# Designing a nanobody against a Chloroflexota toxin

A loop tyrosine, with three prolines shortly before it in the chain and a tryptophan just after, is the landmark of this site on a toxin from Chloroflexota. The site also takes in the start of the chain, a helix bearing acidic residues, and neighbouring strands.

The target, which may be one domain of the toxin: MEGFSEEELRRQILIFLKDFKELMGQGYYFVKEHHKNVQTLKNLGITSRIRDEIILSVAMEDYSSGPNPDEYHPGYYWIFGKNIDSNEIYIKLKIVTYNNGNDRAVCYSFHLSEYPLNYPLRR

The starting nanobody: EVQLVESGGGLVQPGRSLTLSCAASGFTVSSYVMGWYRQAPGKQRELVAAIGPPFIMYADSVKGRFTISRDNAKNSIYLQMNSLRPEDTALYYCAASRNFRTPEYWGQGTQVTVSS

In silico complex, binder last:
Amino acid sequence: MEGFSEEELRRQILIFLKDFKELMGQGYYFVKEHHKNVQTLKNLGITSRIRDEIILSVAMEDYSSGPNPDEYHPGYYWIFGKNIDSNEIYIKLKIVTYNNGNDRAVCYSFHLSEYPLNYPLRR
Amino acid sequence: EVQLVESGGGLVQPGRSLTLSCAASGFTVSSYVMGWYRQAPGKQRELVAAIGPPFIMYADSVKGRFTISRDNAKNSIYLQMNSLRPEDTALYYCAASRNFRTPEYWGQGTQVTVSS
């Protein structure tokens, strides 16, 4: 994303995470049931509840990339990474606004990363 | 009441230029992530360009040919479309969101047709 100062990028990440987690707490939250997402829970030996707790723990230092325009639908997604038992997990999140103005937090991806992720805001 | 009104679409030959305009009311464009989207028949609506504080982004297919801009005094955004190609044919929408999320507000669209 060209044109962002690091300060403005950090501000936008904080806004996104705050809004995403607020929606999760209100129950306006989905995880896509893709094969990789389901298989990852099995491979890690964790429940969907634990997955959601991990997502709630996502912080600034976990940022990898975004805002990224969605290729298939309007809006933007954000990529974060988490290490769980020496597994690097690719986490792709988006806030979706429906026609009636209702927002939903959507986790598109929670699965093993195919390549090492970059964490540009880590020291 | 929020409104977004696009104008400037039309029929043009390949290689020519068009400028689209989007006039906003009910909010300040500098406070929003503003974008141009397009939708061709049978295709999904896709982002063309977005502008906000202090960033600009473009779809790869339009980079170097299209320029998004903002005029705060007129509360408007523009899309300068140069070197138009037949694959740029679409209904072009102005869109607004408070943050990087699915846009909350949409215009009615303005048709751009690029045909020899």

Every structure and binding outcome here is computed, not measured.

In the starting model, the binder's CDR2 loop lies by the target's first residues and reaches target P69 and Y76. Its CDR3 loop runs from the aromatic patch at target Y76 and W78 to the strand carrying target I95, V96 and T97. Binder framework residues Y37 and W106 meet target P74, while binder L47 meets target P69.

Each candidate is made from the best design so far, called the reference, and compared with it. Mutations are always in the binder, and target residues are marked as such.

1. Is T102D a good idea or a bad one for binding? A bad one: predicted binding drops. This CDR3 threonine rests against target V96 and T97 and hydrogen-bonds to the backbone of target P74 and T97, while its own backbone pairs with that of target I95. Aspartate gains a salt bridge to target K94 but keeps only the bond to target T97. The charge pair apparently cannot repay the lost fit along the strand.

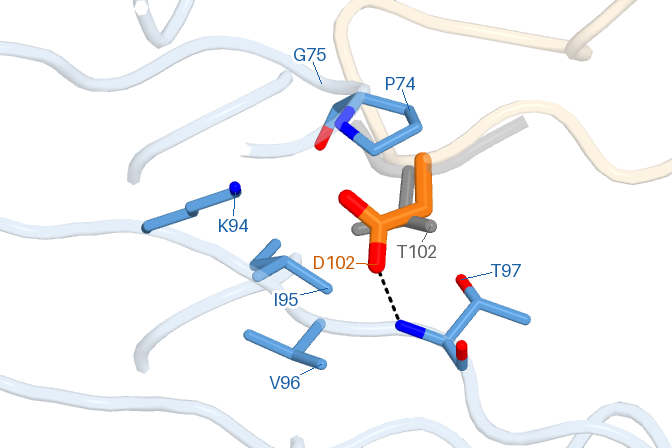
T102D beside target K94, I95, V96 and T97, with the old side chain in gray, the new one in orange and target residues in blue. Throughout, dashed lines are the polar contacts of just the one model drawn; only those that persist from model to model count as bonds in the text.

2. Does F55W favour or disfavour binding? It is predicted to do neither, so the reference stays. Phenylalanine in CDR2 lies against target G3 and F4. Tryptophan touches target M1, F4 and P67, but binder F100 loses its contact with target F4, and the gains and losses may cancel.

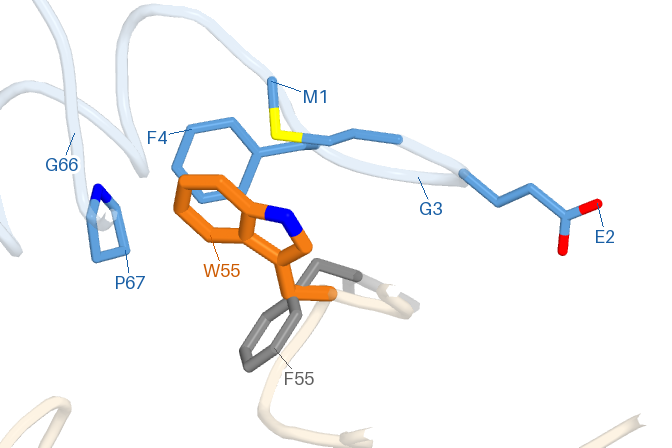
F55W with target M1, G3, F4 and P67.

3. How does P103N rate as a modification? Very harmful, by the prediction. The CDR3 proline sits against target P74, whereas the asparagine candidate cannot be placed reliably on the target. Proline offers a nonpolar ring and restricts the backbone, and a flexible polar residue probably does neither job.

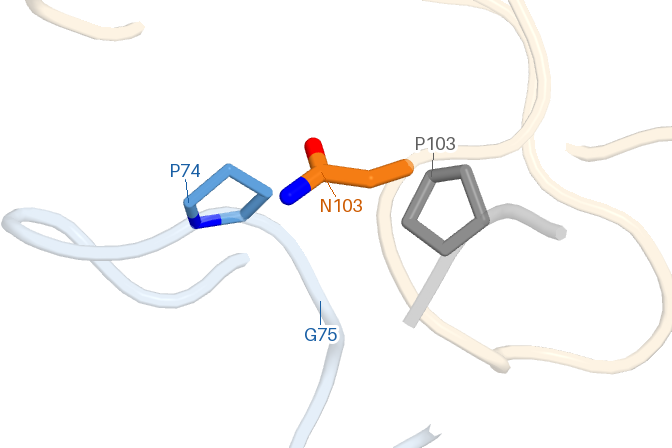
P103N near target P74 and G75.

4. Is S31N a good idea or a bad one? Neither, really: predicted binding holds steady, and the mutation is not kept. Neither serine nor asparagine makes a lasting target contact from this CDR1 position, which likely explains the indifference.

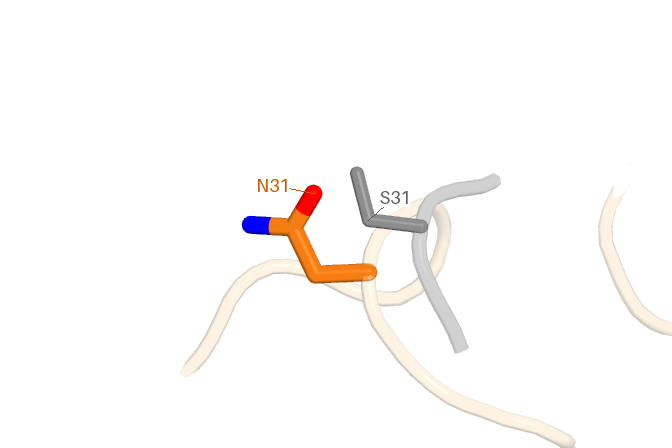
S31N, with no target residue close enough to draw.

5. Is binding favoured or disfavoured by V33M? Neither, in the model, so valine stays. Valine in CDR1 only grazes target Y76, and the longer methionine settles against it. That added contact brings no evident benefit.

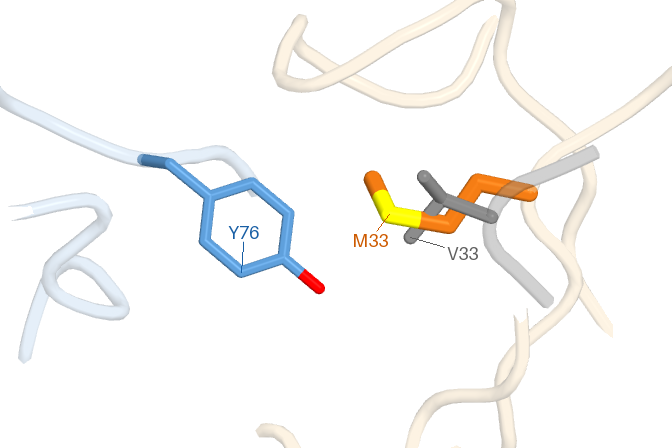
V33M beside target Y76.

6. How would you rate R101Y? Harmful to predicted binding. The CDR3 arginine forms salt bridges with target D19 and D103 and leans on target I95. With tyrosine, the binder's position is uncertain. A neutral ring cannot balance those acidic side chains, which plausibly accounts for the loss.

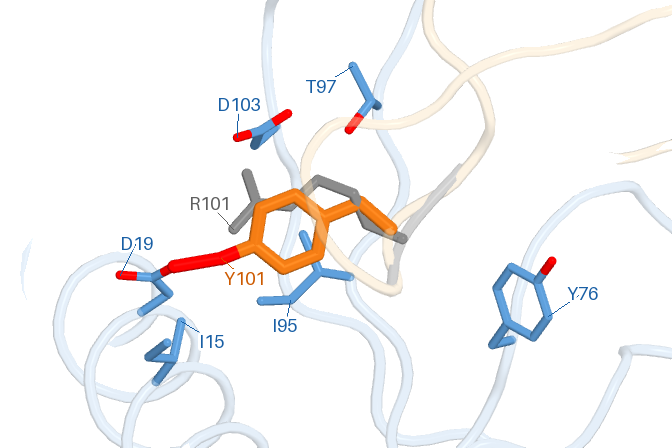
R101Y with target D19, I95 and D103.

7. What about M57N, good idea or bad? Bad: predicted binding drops sharply. Methionine in CDR2 nestles among target M1, P69 and Y76, and the asparagine version finds no dependable placement. This largely nonpolar patch seems to suit a long, flexible, greasy side chain much better than a short amide that needs hydrogen-bond partners.

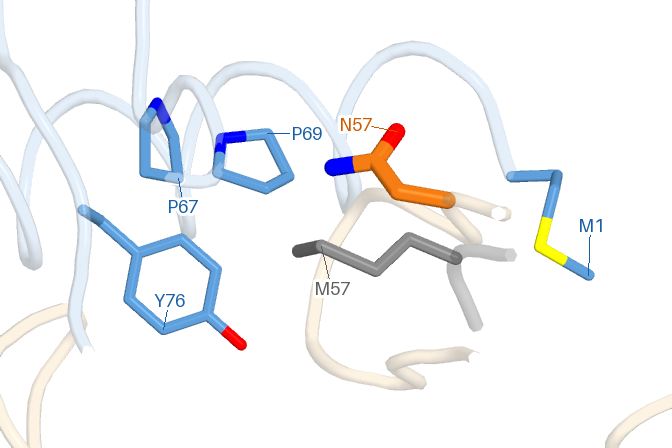
M57N among target M1, P67, P69 and Y76.

8. Does E104R favour or disfavour binding? It favours predicted binding, and this candidate becomes the reference. Glutamate in CDR3 hardly reaches target T97, while arginine lies against it. Reversing the charge may also help near the acidic target D103, although no new salt bridge appears.

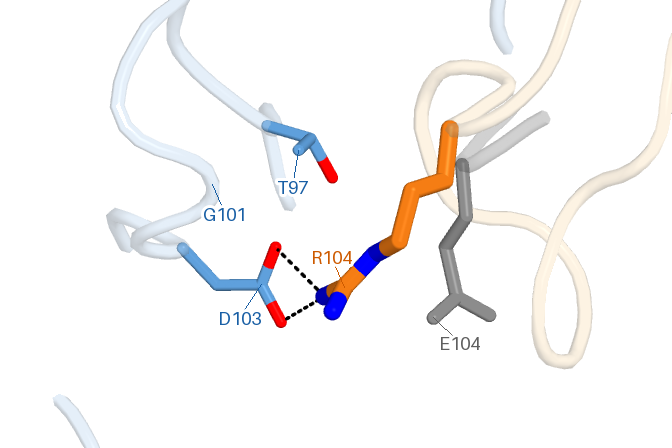
E104R with target T97, G101 and D103.

9. How does F55I/F100W rate? Beneficial, by the prediction, and both mutations join E104R in the new reference. Isoleucine trades the old contacts with target G3 and F4 for target M1 and P67. Tryptophan in CDR3 keeps phenylalanine's contacts with target P67, Y76 and W78 but gives up target F4 and Q12. Elsewhere, binder Y37 gains hydrogen bonds to target Y76 and the backbone of target G75, and binder A50 now meets target Y76. The binder seems to seat better around that tyrosine, though neither mutation can take the credit alone.

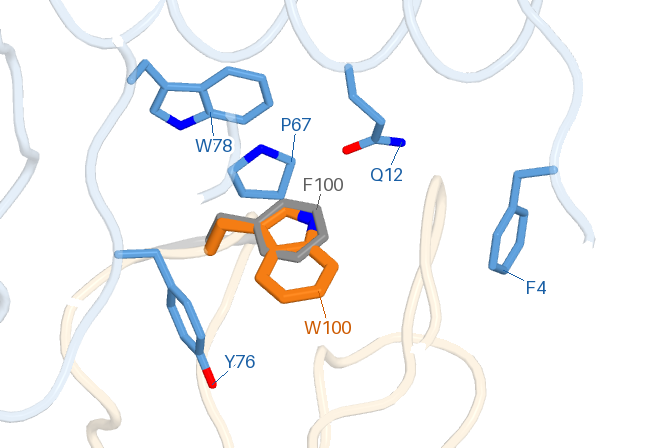
F100W with target F4, Q12, P67, Y76 and W78.

10. Is T102I a good move or a bad one? A bad one: predicted binding falls steeply. Threonine lies along target V96 and T97, with hydrogen bonds to the backbone of target I95 and T97. Isoleucine keeps the branched shape but is larger and has no hydroxyl, and it yields no trustworthy arrangement. Taken with T102D, this suggests that the strand suits a small, uncharged hydrogen-bond donor.

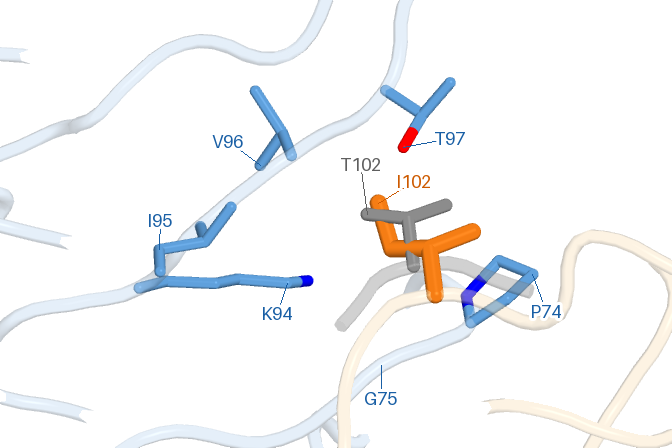
T102I beside target I95, V96 and T97.

11. Does I56L work for binding or against it? Against it, in the model. Isoleucine in CDR2 only brushes target E2 and F4. Leucine makes contact with target M1, and binder T102 picks up target P74. These contacts do not explain the decline.

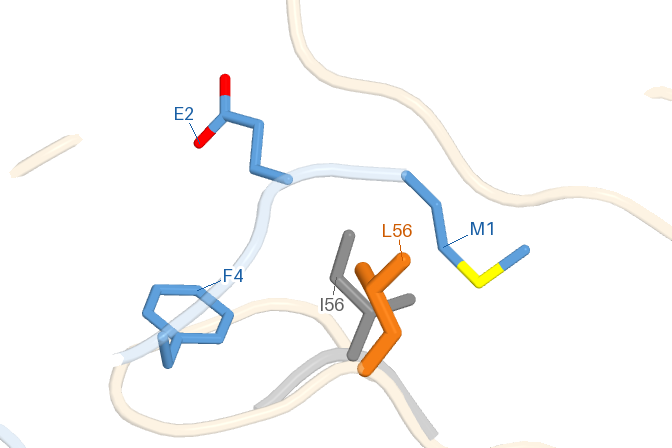
I56L near target M1, E2 and F4.

12. What rating does A50M deserve? Very harmful to predicted binding. Alanine in CDR2 fits against target Y76, yet the larger methionine scarcely touches it. Binder Y37 loses its hydrogen bonds to target G75 and Y76, and binder P53 leaves target E8. New contacts form with target G3, F4 and P74, so the extra bulk probably shifts the binder into a poorer seat.

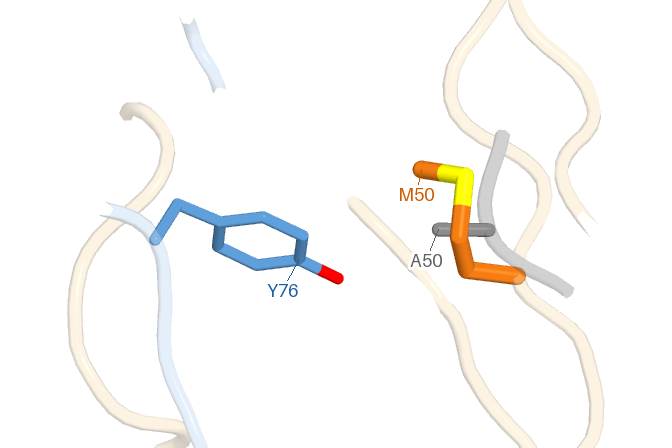
A50M beside target Y76.

13. Is P53S/W100S a good idea or a bad one? Bad: predicted binding drops a long way. In the reference, the CDR2 proline meets target F4, E8 and Q12, and the tryptophan covers target P67, Y76 and W78. With serines, the model cannot settle on a complex. Both mutations remove nonpolar surface, a likely cause, but their shares cannot be separated.

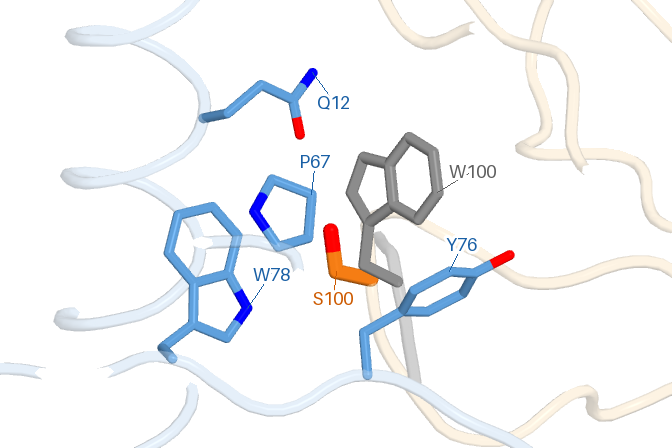
W100S with target Q12, P67, Y76 and W78.

14. Does R101L favour or disfavour binding? It strongly disfavours predicted binding. Leucine preserves the contact with target I95 but loses the salt bridges to target D19 and D103, and binder T102 loses its hydrogen bond to target T97. Binder R104 now pairs with target D103, and contacts appear at target F4 and P74, without making up the difference. As with R101Y, hydrophobic contact seems a poor substitute for arginine's charged tip.

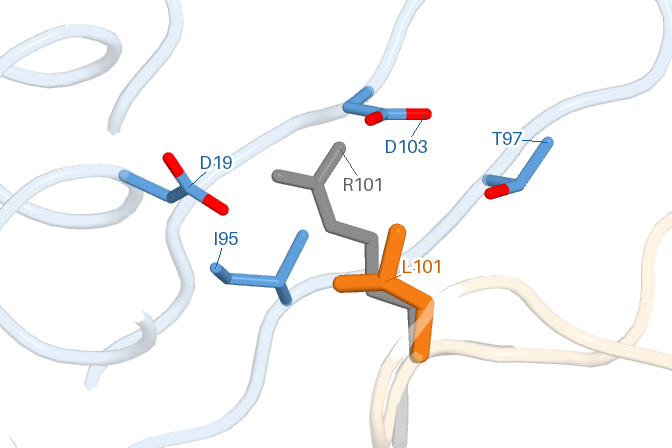
R101L with target D19, I95, T97 and D103.

15. How should V33Y/W100F be rated? Very harmful, the prediction says. In the reference, both the valine and the tryptophan touch target Y76, and the tryptophan also meets target P67 and W78. The candidate has no reliable bound position. Earlier designs accommodate phenylalanine at binder position 100, so crowding by the new tyrosine is plausible, but neither mutation is tested alone in this reference.

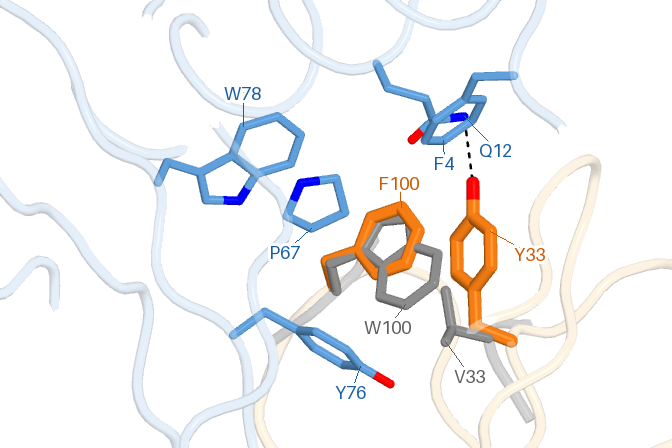
V33Y/W100F with target P67, Y76 and W78.

16. Would P103A be a good idea or a bad one? Bad: modelled binding falls sharply. Alanine keeps only a glancing touch on target P74, where proline sits snugly, and binder Y37 loses its hydrogen bond to the backbone of target G75. Since both a polar and a small nonpolar replacement fare badly, the ring's shape and stiffness probably matter.

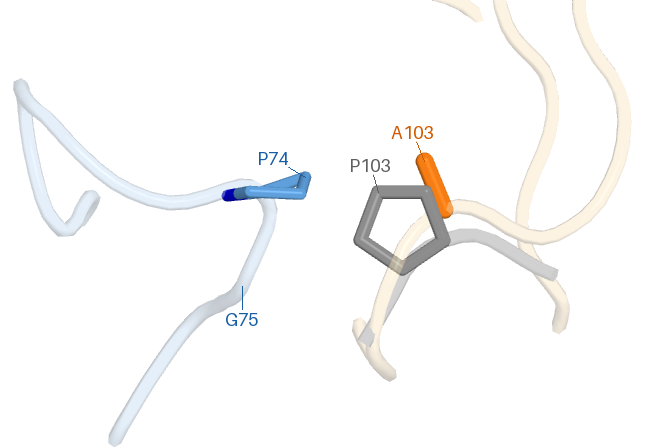
P103A near target P74 and G75.

17. Does P54K/R101K help or hinder binding? It is predicted to hinder it greatly. The CDR2 proline contacts target F4, E8, L9, Q12 and P67, whereas lysine merely skims target G3 and F4. Lysine at binder position 101 keeps the contact with target I95 and the salt bridge to target D103, but misses target D19. Among other shifts, binder Y37 loses its bond to target Y76 and binder N99 leaves target I15. Positive charge alone may not replace arginine's broad, forked tip, though the missing proline could equally explain the result.

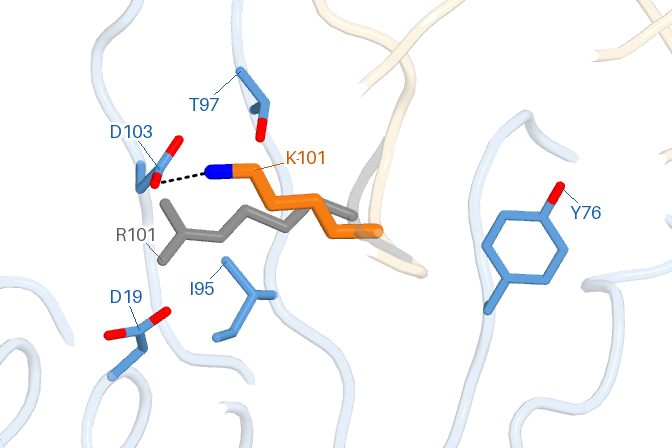
R101K with target D19, I95 and D103.

18. How does A50Y/N99Y rate? Very harmful to computed binding. Alanine sits against target Y76 and the CDR3 asparagine against target I15, and with tyrosines in their places no convincing complex emerges. Too much bulk at binder position 50 would agree with A50M, but N99Y may also contribute.

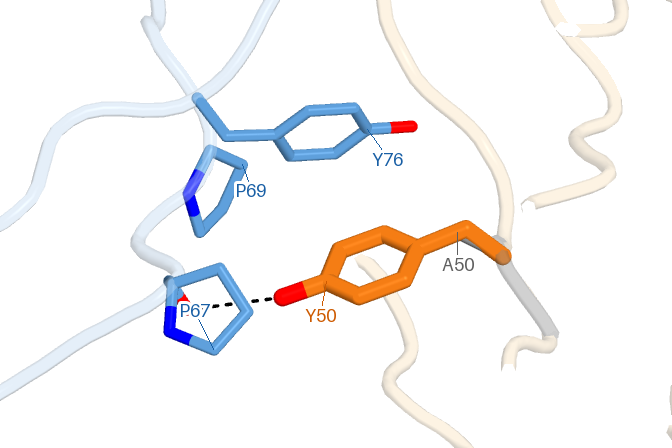
A50Y with target P67, P69 and Y76.

19. Is W100V/R104D a good idea or a bad one? Bad: predicted binding drops steeply. The tryptophan spans target P67, Y76 and W78, and the arginine lies against target T97 and G101. The candidate's placement is too uncertain to read contacts from. Valine may be too small for the aromatic patch, and aspartate may be repelled by target D103; either or both could be responsible.

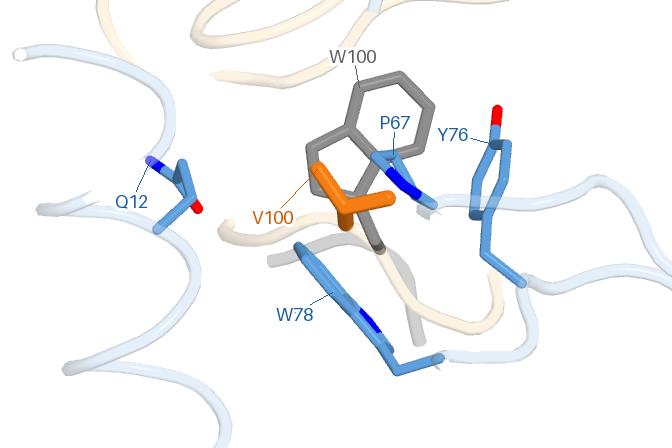
W100V with target Q12, P67, Y76 and W78.

The best design overall is candidate 9, which carries F55I/F100W/E104R. It is predicted to bind far better than the starting nanobody, with moderate confidence in the modelled interface.

Its sequence: EVQLVESGGGLVQPGRSLTLSCAASGFTVSSYVMGWYRQAPGKQRELVAAIGPPIIMYADSVKGRFTISRDNAKNSIYLQMNSLRPEDTALYYCAASRNWRTPRYWGQGTQVTVSS

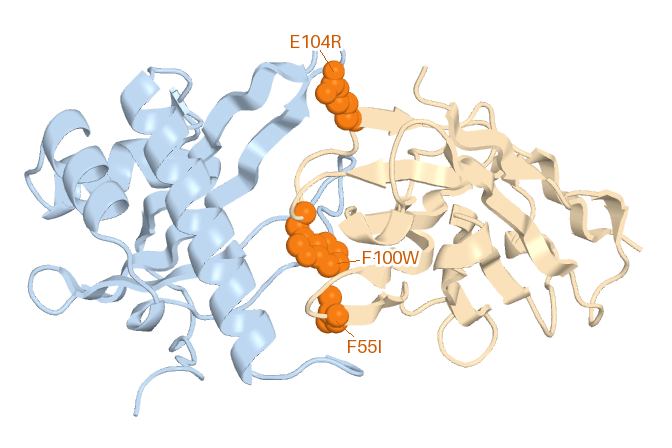
The whole final complex, with the target in pale blue, the binder in pale orange and the side chains of F55I/F100W/E104R as orange spheres.

So what does this target want from a binder? The predictions favour a close, mostly nonpolar fit around target Y76 and the nearby prolines. That means a large aromatic residue at binder position 100, methionine at 57 and a small alanine at 50, with binder Y37 supplying hydrogen bonds and binder P103 resting against target P74. Binder W100 and I55 are favoured as a pair. Binder P53 and P54 cover target F4 and the adjoining helix and look worth keeping, though each is only replaced alongside another mutation.

Toward the target's strands, the predictions favour specific polar chemistry: arginine at binder position 101 to bridge target D19 and D103, threonine at 102 to hydrogen-bond along the backbone, and arginine over glutamate at 104. Binder positions 31 and 33 tolerate asparagine and methionine respectively in the starting design, without gain, while 56 prefers isoleucine to leucine. The changes to avoid, by these predictions, are added bulk at binder position 50, a short polar residue at 57, a neutral residue at 101, and the loss of the threonine at 102 or the proline at 103.